User: The target is the purine-binding chemotaxis protein CheW from an unclassified Nitrospirota bacterium.

Target sequence: MPKKNQVVRFKIDKESFGIDIGKVHEIVIVPEITRVPDTPDFLEGIINLRGKIVSVIDLRKRLKFNGSHRDKKNRILVTEINNRVVGLIVDEVSEVLSIDISSIEPPPEMVNSVGVEYITGVGKLEDRIILLLDLEKVLNTEEIAGLGSNGNKEEFMGAAVNNR

Starting minibinder sequence: MERTYSVSVLGRTLKAVVYDNGEITTLMLFDEDGVFLAMKRIPPGGRPSDYFAEILRDEGLADYDVTVREDPERRTLTAEVRPRQ

Folding the sequences together gives this model.
């Protein structure tokens, strides 16, 4: 039986993206964000998620889509990048779905030639195309280190075990 | 494995889905029109009803006591919402 990947499908603008469900801790509405001065435009700020401080990036800005789009459909994907918990603002979340690994194709040559390295594959499901992201490539090691101290994976997951 | 529940809360009927892939258990909530609301990964052995109550509080009932009762045979979850005391 072919091995399947479960991904969270979400949108930025008109494009569908997928990330490995194993990298997503939760998905929440966008709460009040505390801005941090003198940071790159894609760093929206920090949030307090049930007592845990999480750095939040605006994925639309990180991927260089036009405009800031705040909508009731916006969600934060609370994700894991290099053992750090980072929130990603997306336009909307559609579903969780299974994609056969055998149906994943390499990204088109045009995508690679423009230096979009964080897209590692294309999933095709009937009439849908899903751009697969490698979160480890969305932010480099220096950018992740610059997001601050409170976001360790073990600290975040410990709250689910030790504190209700 | 996927299980779908009808969620009753404040006169509304929402859809909840529990995914379990053997390593991760994931709870998802959708509104009555099928629009995605929230997702939460829970620890092994966690009770979905407890974590759906947390999701509902995060989705606009933060100032309320929310408890969720499960009827697995009917595939329903009933949310009881009370003002916080």
């Amino acid at each position: 039986m072919p091995k399947k990947n479960q991904v969270v499908r979400f949108k930025i603008d008109k494009e569908s993206f997928g990330i490995d469900i194993g990298k997503v801790h939760e998905i929440v509405i966008v709460p009040e964000i505390t801005r941090v001065p003198d940071t790159p435009d894609f760093l929206e700020g920090i949030i307090n998620l049930r007592g845990k401080i999480v750095s939040v990036i605006d994925l639309r800005k990180r991927l260089k889509f036009n405009g800031s789009h705040r909508d009731k459909k916006n969600r934060i994907l609370v994700t894991e990048i290099n053992n750090r918990v980072v929130g990603l603002i997306v336009d909307e979340v559609s579903e969780v779905l299974s994609i056969d690994i055998s149906s994943i194709e390499p990204p088109p040559e045009m995508v690679n030639s423009v230096g979009v390295e964080y897209i590692t594959g294309v999933g095709k499901l009937e009439d849908r195309i899903i751009l697969l992201l490698d979160l480890e490539k969305v932010l480099n090691t220096e950018e992740i280190a610059g997001l601050g101290s409170n976001g360790n994976k073990e600290e975040f997951m410990g709250a689910a075990v030790n504190n209700r | 494995m996927e299980r779908t529940y009808s969620v009753s809360v404040l006169g509304r009927t929402l859809k909840a889905v529990v995914y379990d892939n053997g390593e991760i258990t994931t709870l998802m909530l959708f509104d009555e029109d099928g629009v995605f609301l929230a997702m939460k990964r829970i620890p092994p052995g966690g009770r979905p009803s407890d974590y759906f109550a947390e999701i509902l509080r995060d989705e606009g009932l933060a100032d309320y006591d929310v408890t969720v009762r499960e009827d697995p045979e009917r595939r329903t979850l009933t949310a009881e919402v009370r003002p916080r005391q």

Advisor: Every structure and outcome here is a prediction, and none rests on a measurement.

User: The first round is Lys40Asp in the binder. What happens?

Advisor: Lys40, on the binder's fourth strand, lies against target Glu26 and forms a salt bridge with it, close to the like charge of target Arg50. With aspartate, computed binding goes down. The model cannot place this variant reliably, so its contacts are unknown, but a negative charge facing Glu26 probably turns attraction into repulsion. The starting design remains the template, the best design so far.

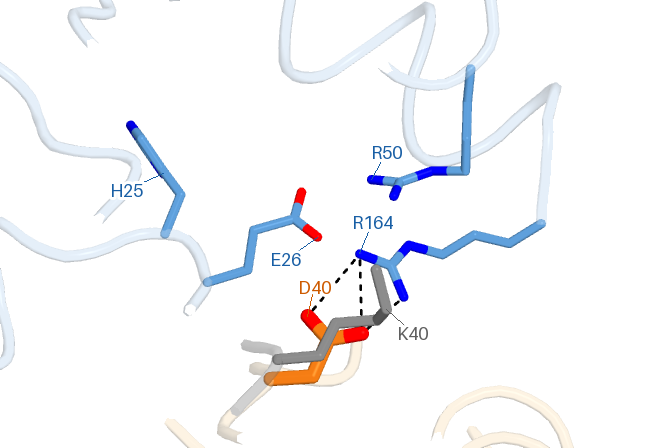
Lys40Asp near target Glu26 and Arg50, with the old side chain in gray, the new one in orange and target residues in blue. These views use one predicted model apiece and draw its polar contacts as dashes; the discussion ignores those that don't recur across predictions.

User: What about Phe36Glu?

Advisor: Phe36 sits in a binder loop, resting on target Ile27 and Val93 while its backbone hydrogen-bonds to target Arg75. The variant scores below the template and is set aside. No dependable pose emerges, though a charged group is plausibly a poor partner for two hydrophobic side chains.

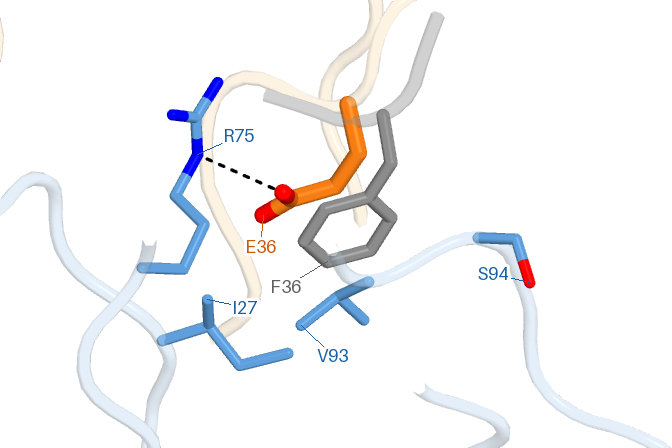
Phe36Glu beside target Ile27, Arg75 and Val93.

User: How does Glu54Trp fare?

Advisor: Glu54, on the binder's helix, touches target Arg50 and pairs with its charge. Predicted binding is essentially unchanged, so the template stays. Tryptophan only grazes Arg50, which suggests that this salt bridge contributes little.

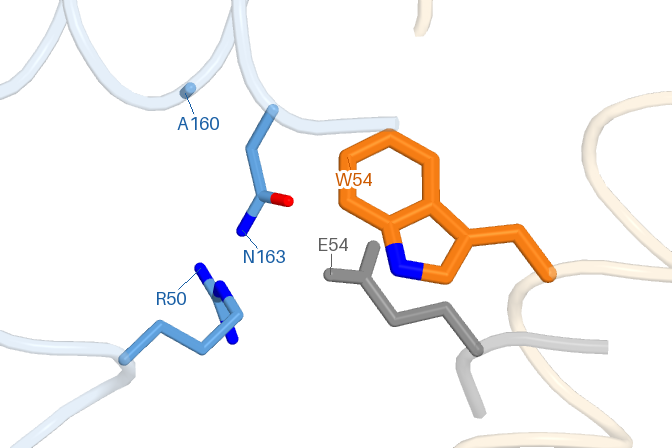
Glu54Trp with target Arg50, Ala160 and Asn163.

User: And Leu37Trp?

Advisor: Leu37, on the binder's fourth strand, meets target Arg75 through a backbone hydrogen bond. The variant comes out about level in the prediction, and leucine stays. Tryptophan keeps that bond and reaches target Ile29. Elsewhere, binder Ile24 meets target Ile21, binder Glu59 meets Ile29, and binder Arg41 bonds to the backbone of target Val24. These extra contacts bring no evident benefit.

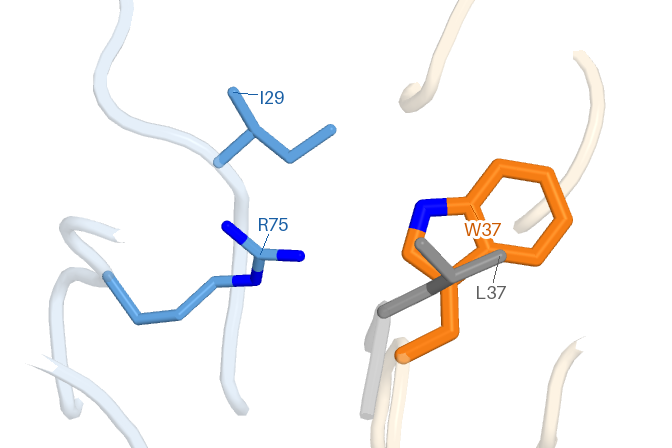
Leu37Trp next to target Ile29 and Arg75.

User: What does Phe30Tyr do?

Advisor: Phe30, on the binder's third strand, just brushes target Ser94. Predicted binding is improved, and Tyr30 enters the template. The new ring makes only glancing contact with target Glu95 and Val96. Its hydroxyl may suit a partly exposed edge, but the contacts do not explain the gain.

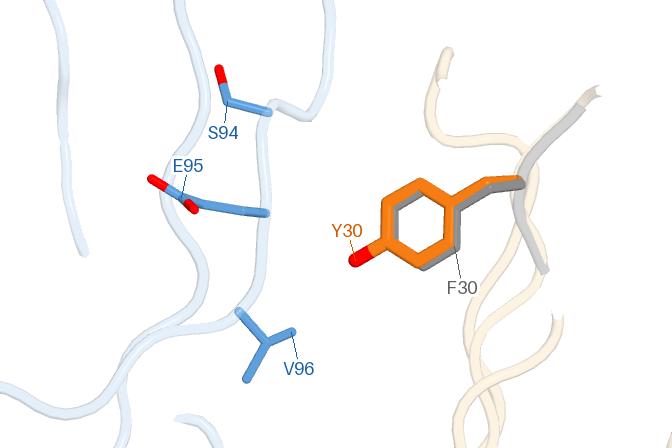
Phe30Tyr alongside target Ser94, Glu95 and Val96.

User: What comes of Asp65Asn?

Advisor: Asp65, on the binder's fifth strand, has no lasting contact with the target. Computed binding holds about steady, and the replacement is not kept. Asparagine finds no partner either, so this charge probably matters little to the interface.

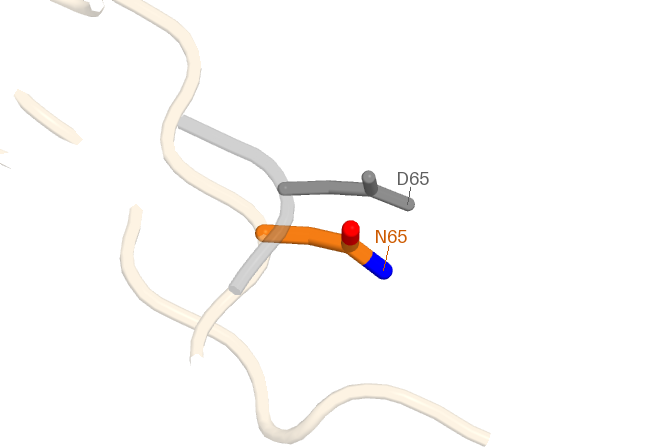
Asp65Asn, with no target residue near enough to draw.

User: How about Lys40Arg?

Advisor: Binder Lys40 still leans on target Glu26 in a salt bridge, with target Arg50 nearby. The arginine variant is more likely to bind, by the model, and becomes the template. It has the same contacts, including the nearby like charge. Its broad guanidinium group may engage the carboxylate with better geometry than lysine's single amine does.

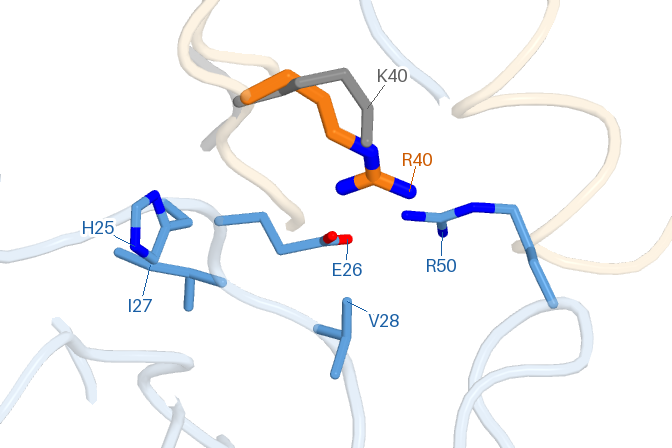
Lys40Arg among target Glu26, Ile27 and Arg50.

User: What happens with Arg41Glu?

Advisor: Arg41, on the binder's fourth strand, lies against target His25, with a backbone-to-backbone hydrogen bond and a second hydrogen bond to it. It also bonds to the backbone of target Gly22. Computed binding goes down sharply, so Arg41 stays. Glutamate preserves the His25 contacts but loses Gly22, presumably because a carboxylate cannot donate a hydrogen bond to a backbone carbonyl. The reversed charge may add to the cost.

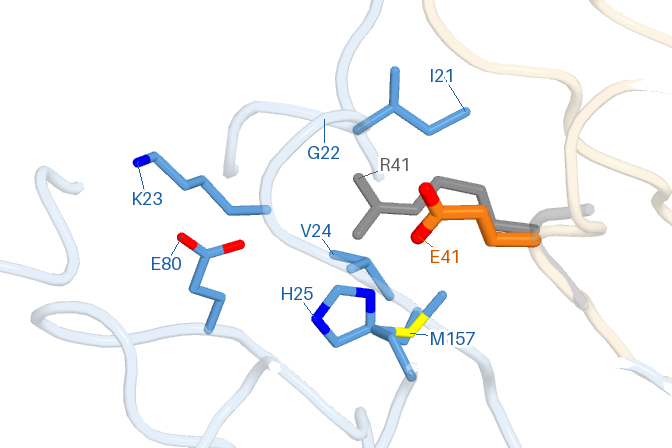
Arg41Glu with target Gly22, His25 and Glu80.

User: And Arg40Met?

Advisor: Binder Arg40 has both close packing and a salt bridge with target Glu26, near target Arg50. Methionine comes out behind in the prediction and is dropped. It still touches Glu26 but cannot pair with its charge, and binder Thr26 loses contact with target Ile21. Taken with the aspartate result, this suggests that a positive charge here is worth more than relief from Arg50's repulsion.

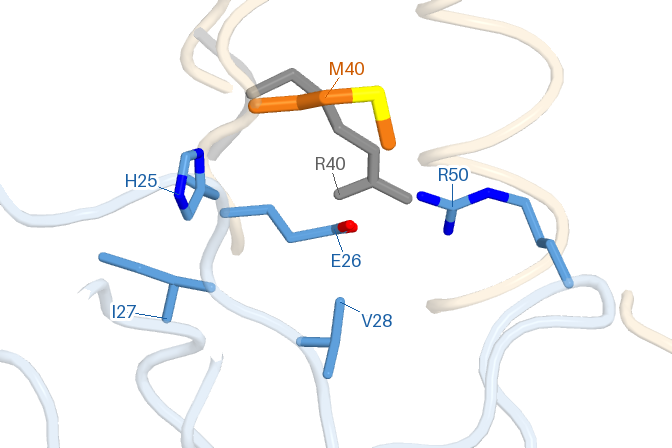
Arg40Met near target Glu26, Val28 and Arg50.

User: What is the effect of Tyr19Phe?

Advisor: Tyr19, on the binder's second strand, rests against target Gln6. The variant scores about even with the template, which keeps tyrosine. Phenylalanine touches Gln6 too, so the hydroxyl appears to add little.

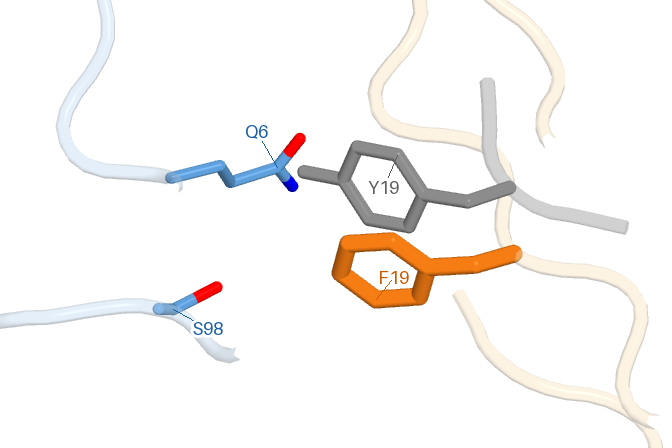
Tyr19Phe beside target Gln6 and Ser98.

User: How does Leu37Phe compare?

Advisor: Binder Leu37 offers only its backbone hydrogen bond to target Arg75. Predicted binding is about unchanged, and so the template stands. Like tryptophan, phenylalanine retains the bond and adds contact with target Ile29. Binder Asn21 also gains packing and a hydrogen bond with target Gln6, and binder Arg41 bonds to the backbone of target Ile21, again without a clear return.

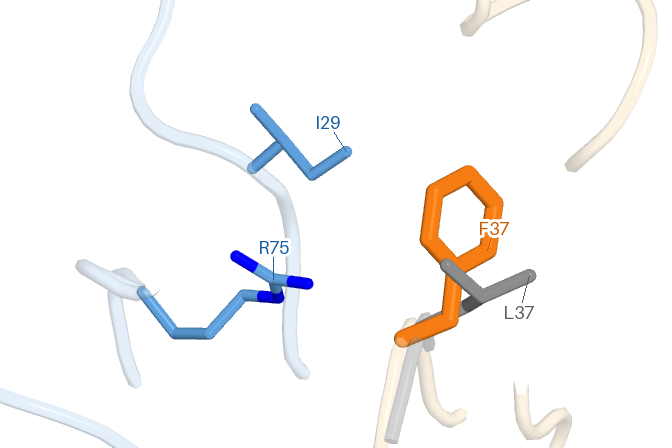
Leu37Phe with target Ile29 and Arg75.

User: What about Tyr19Asn?

Advisor: The ring of binder Tyr19 lies against target Gln6 without a hydrogen bond. Computed binding goes up, and Asn19 is carried forward. Asparagine hydrogen-bonds to Gln6, and binder Asn21 regains the bond to Gln6 that it has in the starting design. Amides both donate and accept hydrogen bonds, which probably suits this glutamine better than either aromatic ring does.

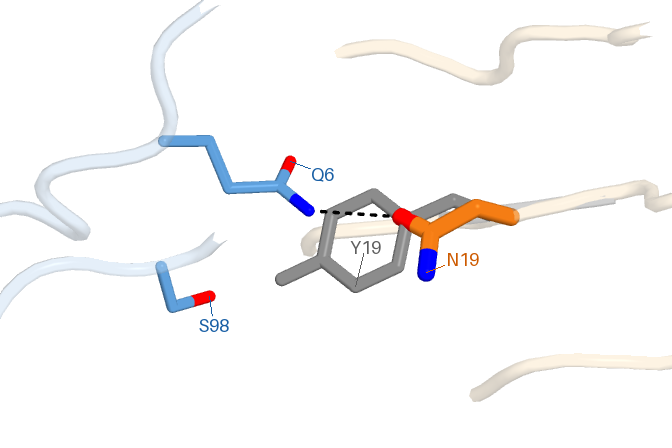
Tyr19Asn near target Gln6 and Ser98.

User: What does Phe36Glu do on this template?

Advisor: Binder Phe36 covers target Ile27 and Val93, with its backbone bonded to target Arg75. Predicted binding is greatly reduced, and phenylalanine stays. Glutamate keeps the backbone bond and the Val93 contact and forms a salt bridge with Arg75, but leaves Ile27. Binder Met28 shifts from target Val96 to Glu95, binder Met39 loses target Val24, and binder Asn19 loses its bond to target Gln6. The new charge pair apparently cannot replace the ring's hydrophobic packing.

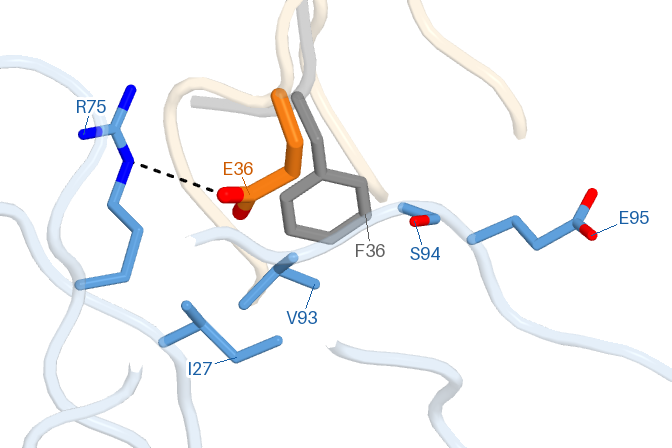
Phe36Glu among target Ile27, Arg75, Val93 and Glu95.

User: How does Glu59Val turn out?

Advisor: Glu59, on the binder's helix, sits against target Ile29. Valine comes out ahead in the prediction and joins the template. It touches the same isoleucine, and a nonpolar side chain is likely a better neighbour for it than a carboxylate. Binder Phe36 gains contact with target Glu95, while binder Arg40 loses a bond to the backbone of target Ile27. Binder Glu54 stops packing against target Arg50 and is no longer near the like charge of target Glu26, which may also help.

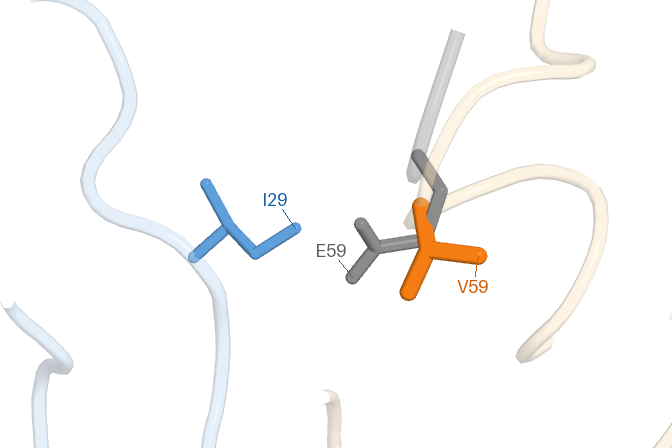
Glu59Val next to target Ile29.

User: And Asn21Arg?

Advisor: Asn21, in a binder loop, hydrogen-bonds to target Gln6. By the model, the variant is less likely to bind, so asparagine is retained. Arginine finds no stable partner, and binder Arg40 loses its packing against target Glu26. The longer side chain probably cannot reproduce the short amide's fit with Gln6.

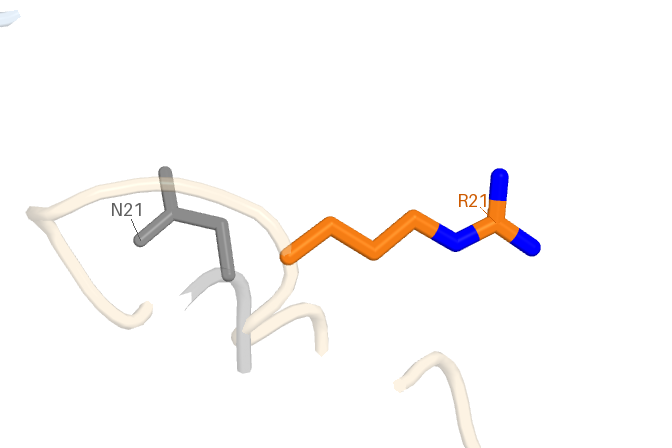
Asn21Arg, with the old binder laid onto the new pose and no target residue near enough to draw.

User: What follows from Ile24Ala?

Advisor: Ile24, in a binder loop, touches target Ile21. Computed binding stays much the same, and the template keeps isoleucine. Alanine makes no persistent contact, and binder Arg41 loses its bond to target Gly22, while binder Glu54 gains packing and a salt bridge with target Arg50. The Ile24 contact seems dispensable. The result also suggests that losing the Gly22 bond is not enough to explain Arg41Glu.

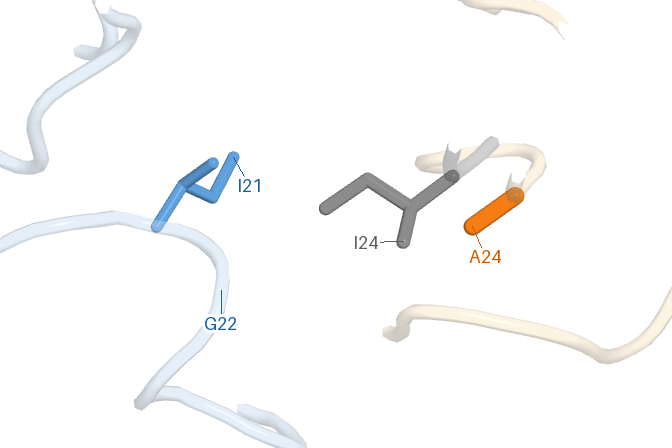
Ile24Ala beside target Ile21 and Gly22.

User: How does Leu37Phe fare on the current template?

Advisor: Binder Leu37 still bonds through its backbone to target Arg75. This time the variant scores below the template, and leucine stays. Phenylalanine again keeps that bond and reaches target Ile29, but binder Arg41 loses its backbone pairing with target His25. Binder Arg40 gains a bond to the backbone of target Ile27, and binder Glu54 packs and pairs with target Arg50. The template has acquired Tyr19Asn+Glu59Val since the earlier attempt, so perhaps the ring now competes with binder Val59 around Ile29 and disturbs the strand.

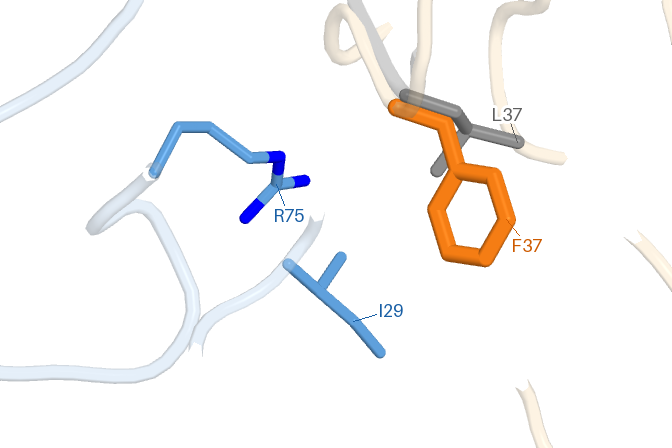
Leu37Phe alongside target Ile29 and Arg75.

User: What happens with Phe36Pro?

Advisor: Binder Phe36 now contacts target Ile27, Val93 and Glu95, besides its backbone bond to target Arg75. Proline comes out far behind in the prediction and is not kept. It holds on to Arg75 and Val93 and touches target Ser94, but gives up Ile27 and Glu95. Binder Met28 loses target Val96, although binder Arg40 and Glu54 gain contacts with target Ile27 and Arg50, respectively. Proline is probably too small to cover the patch, and its rigidity may reshape the loop.

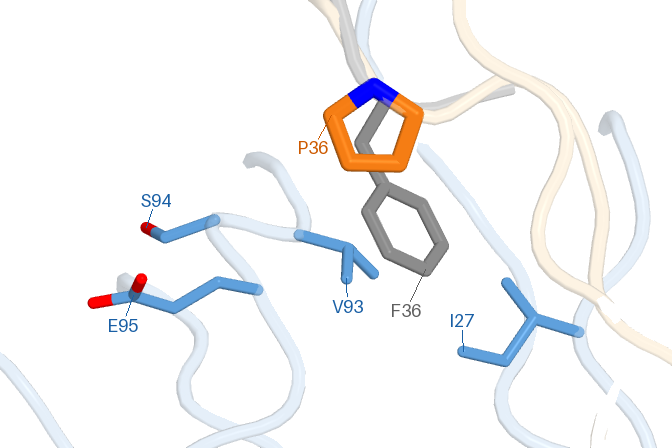
Phe36Pro with target Ile27, Val93, Ser94 and Glu95.

User: Which design ranks highest overall?

Advisor: The template carrying Tyr19Asn+Phe30Tyr+Lys40Arg+Glu59Val scores far above the starting design, and its interface is predicted with confidence.

Its sequence is: MERTYSVSVLGRTLKAVVNDNGEITTLMLYDEDGVFLAMRRIPPGGRPSDYFAEILRDVGLADYDVTVREDPERRTLTAEVRPRQ

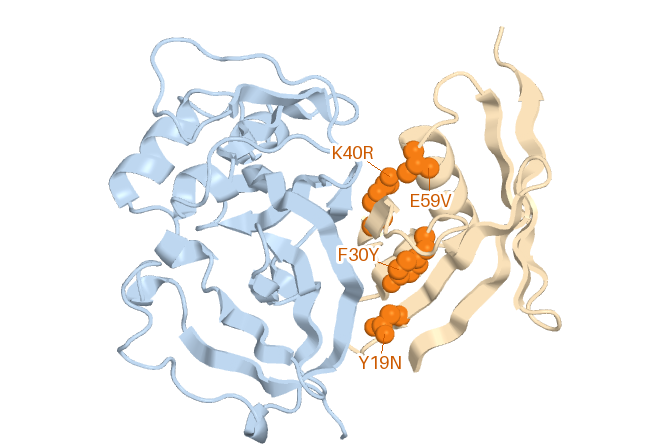
The whole final complex, with the target in pale blue, the binder in pale orange and the side chains that differ from the start as orange spheres.

User: What does this target want from a binder?

Advisor: The predictions favor a binder strand paired with the target's, with the backbones of binder Met39 and Arg41 bonded to target Ile27 and His25. On that strand they prefer a positive side chain at position 40 facing target Glu26, arginine above lysine, and they strongly prefer arginine to glutamate at 41.

They also favor hydrophobic cover for hydrophobic patches: binder Phe36 over target Ile27 and Val93, and binder Val59 against target Ile29. Binder Thr26 and Met28 touch target Ile21 and Val96, though no round tests them. Target Gln6 is best served by short amides at binder positions 19 and 21, and tyrosine is preferred at 30 for unclear reasons.

By the model, the things to avoid in the binder are glutamate or proline at 36, acidic residues at 40 or 41, methionine at 40 and arginine at 21. Aromatic rings at 37 add contacts without improving predicted binding, and can reduce it.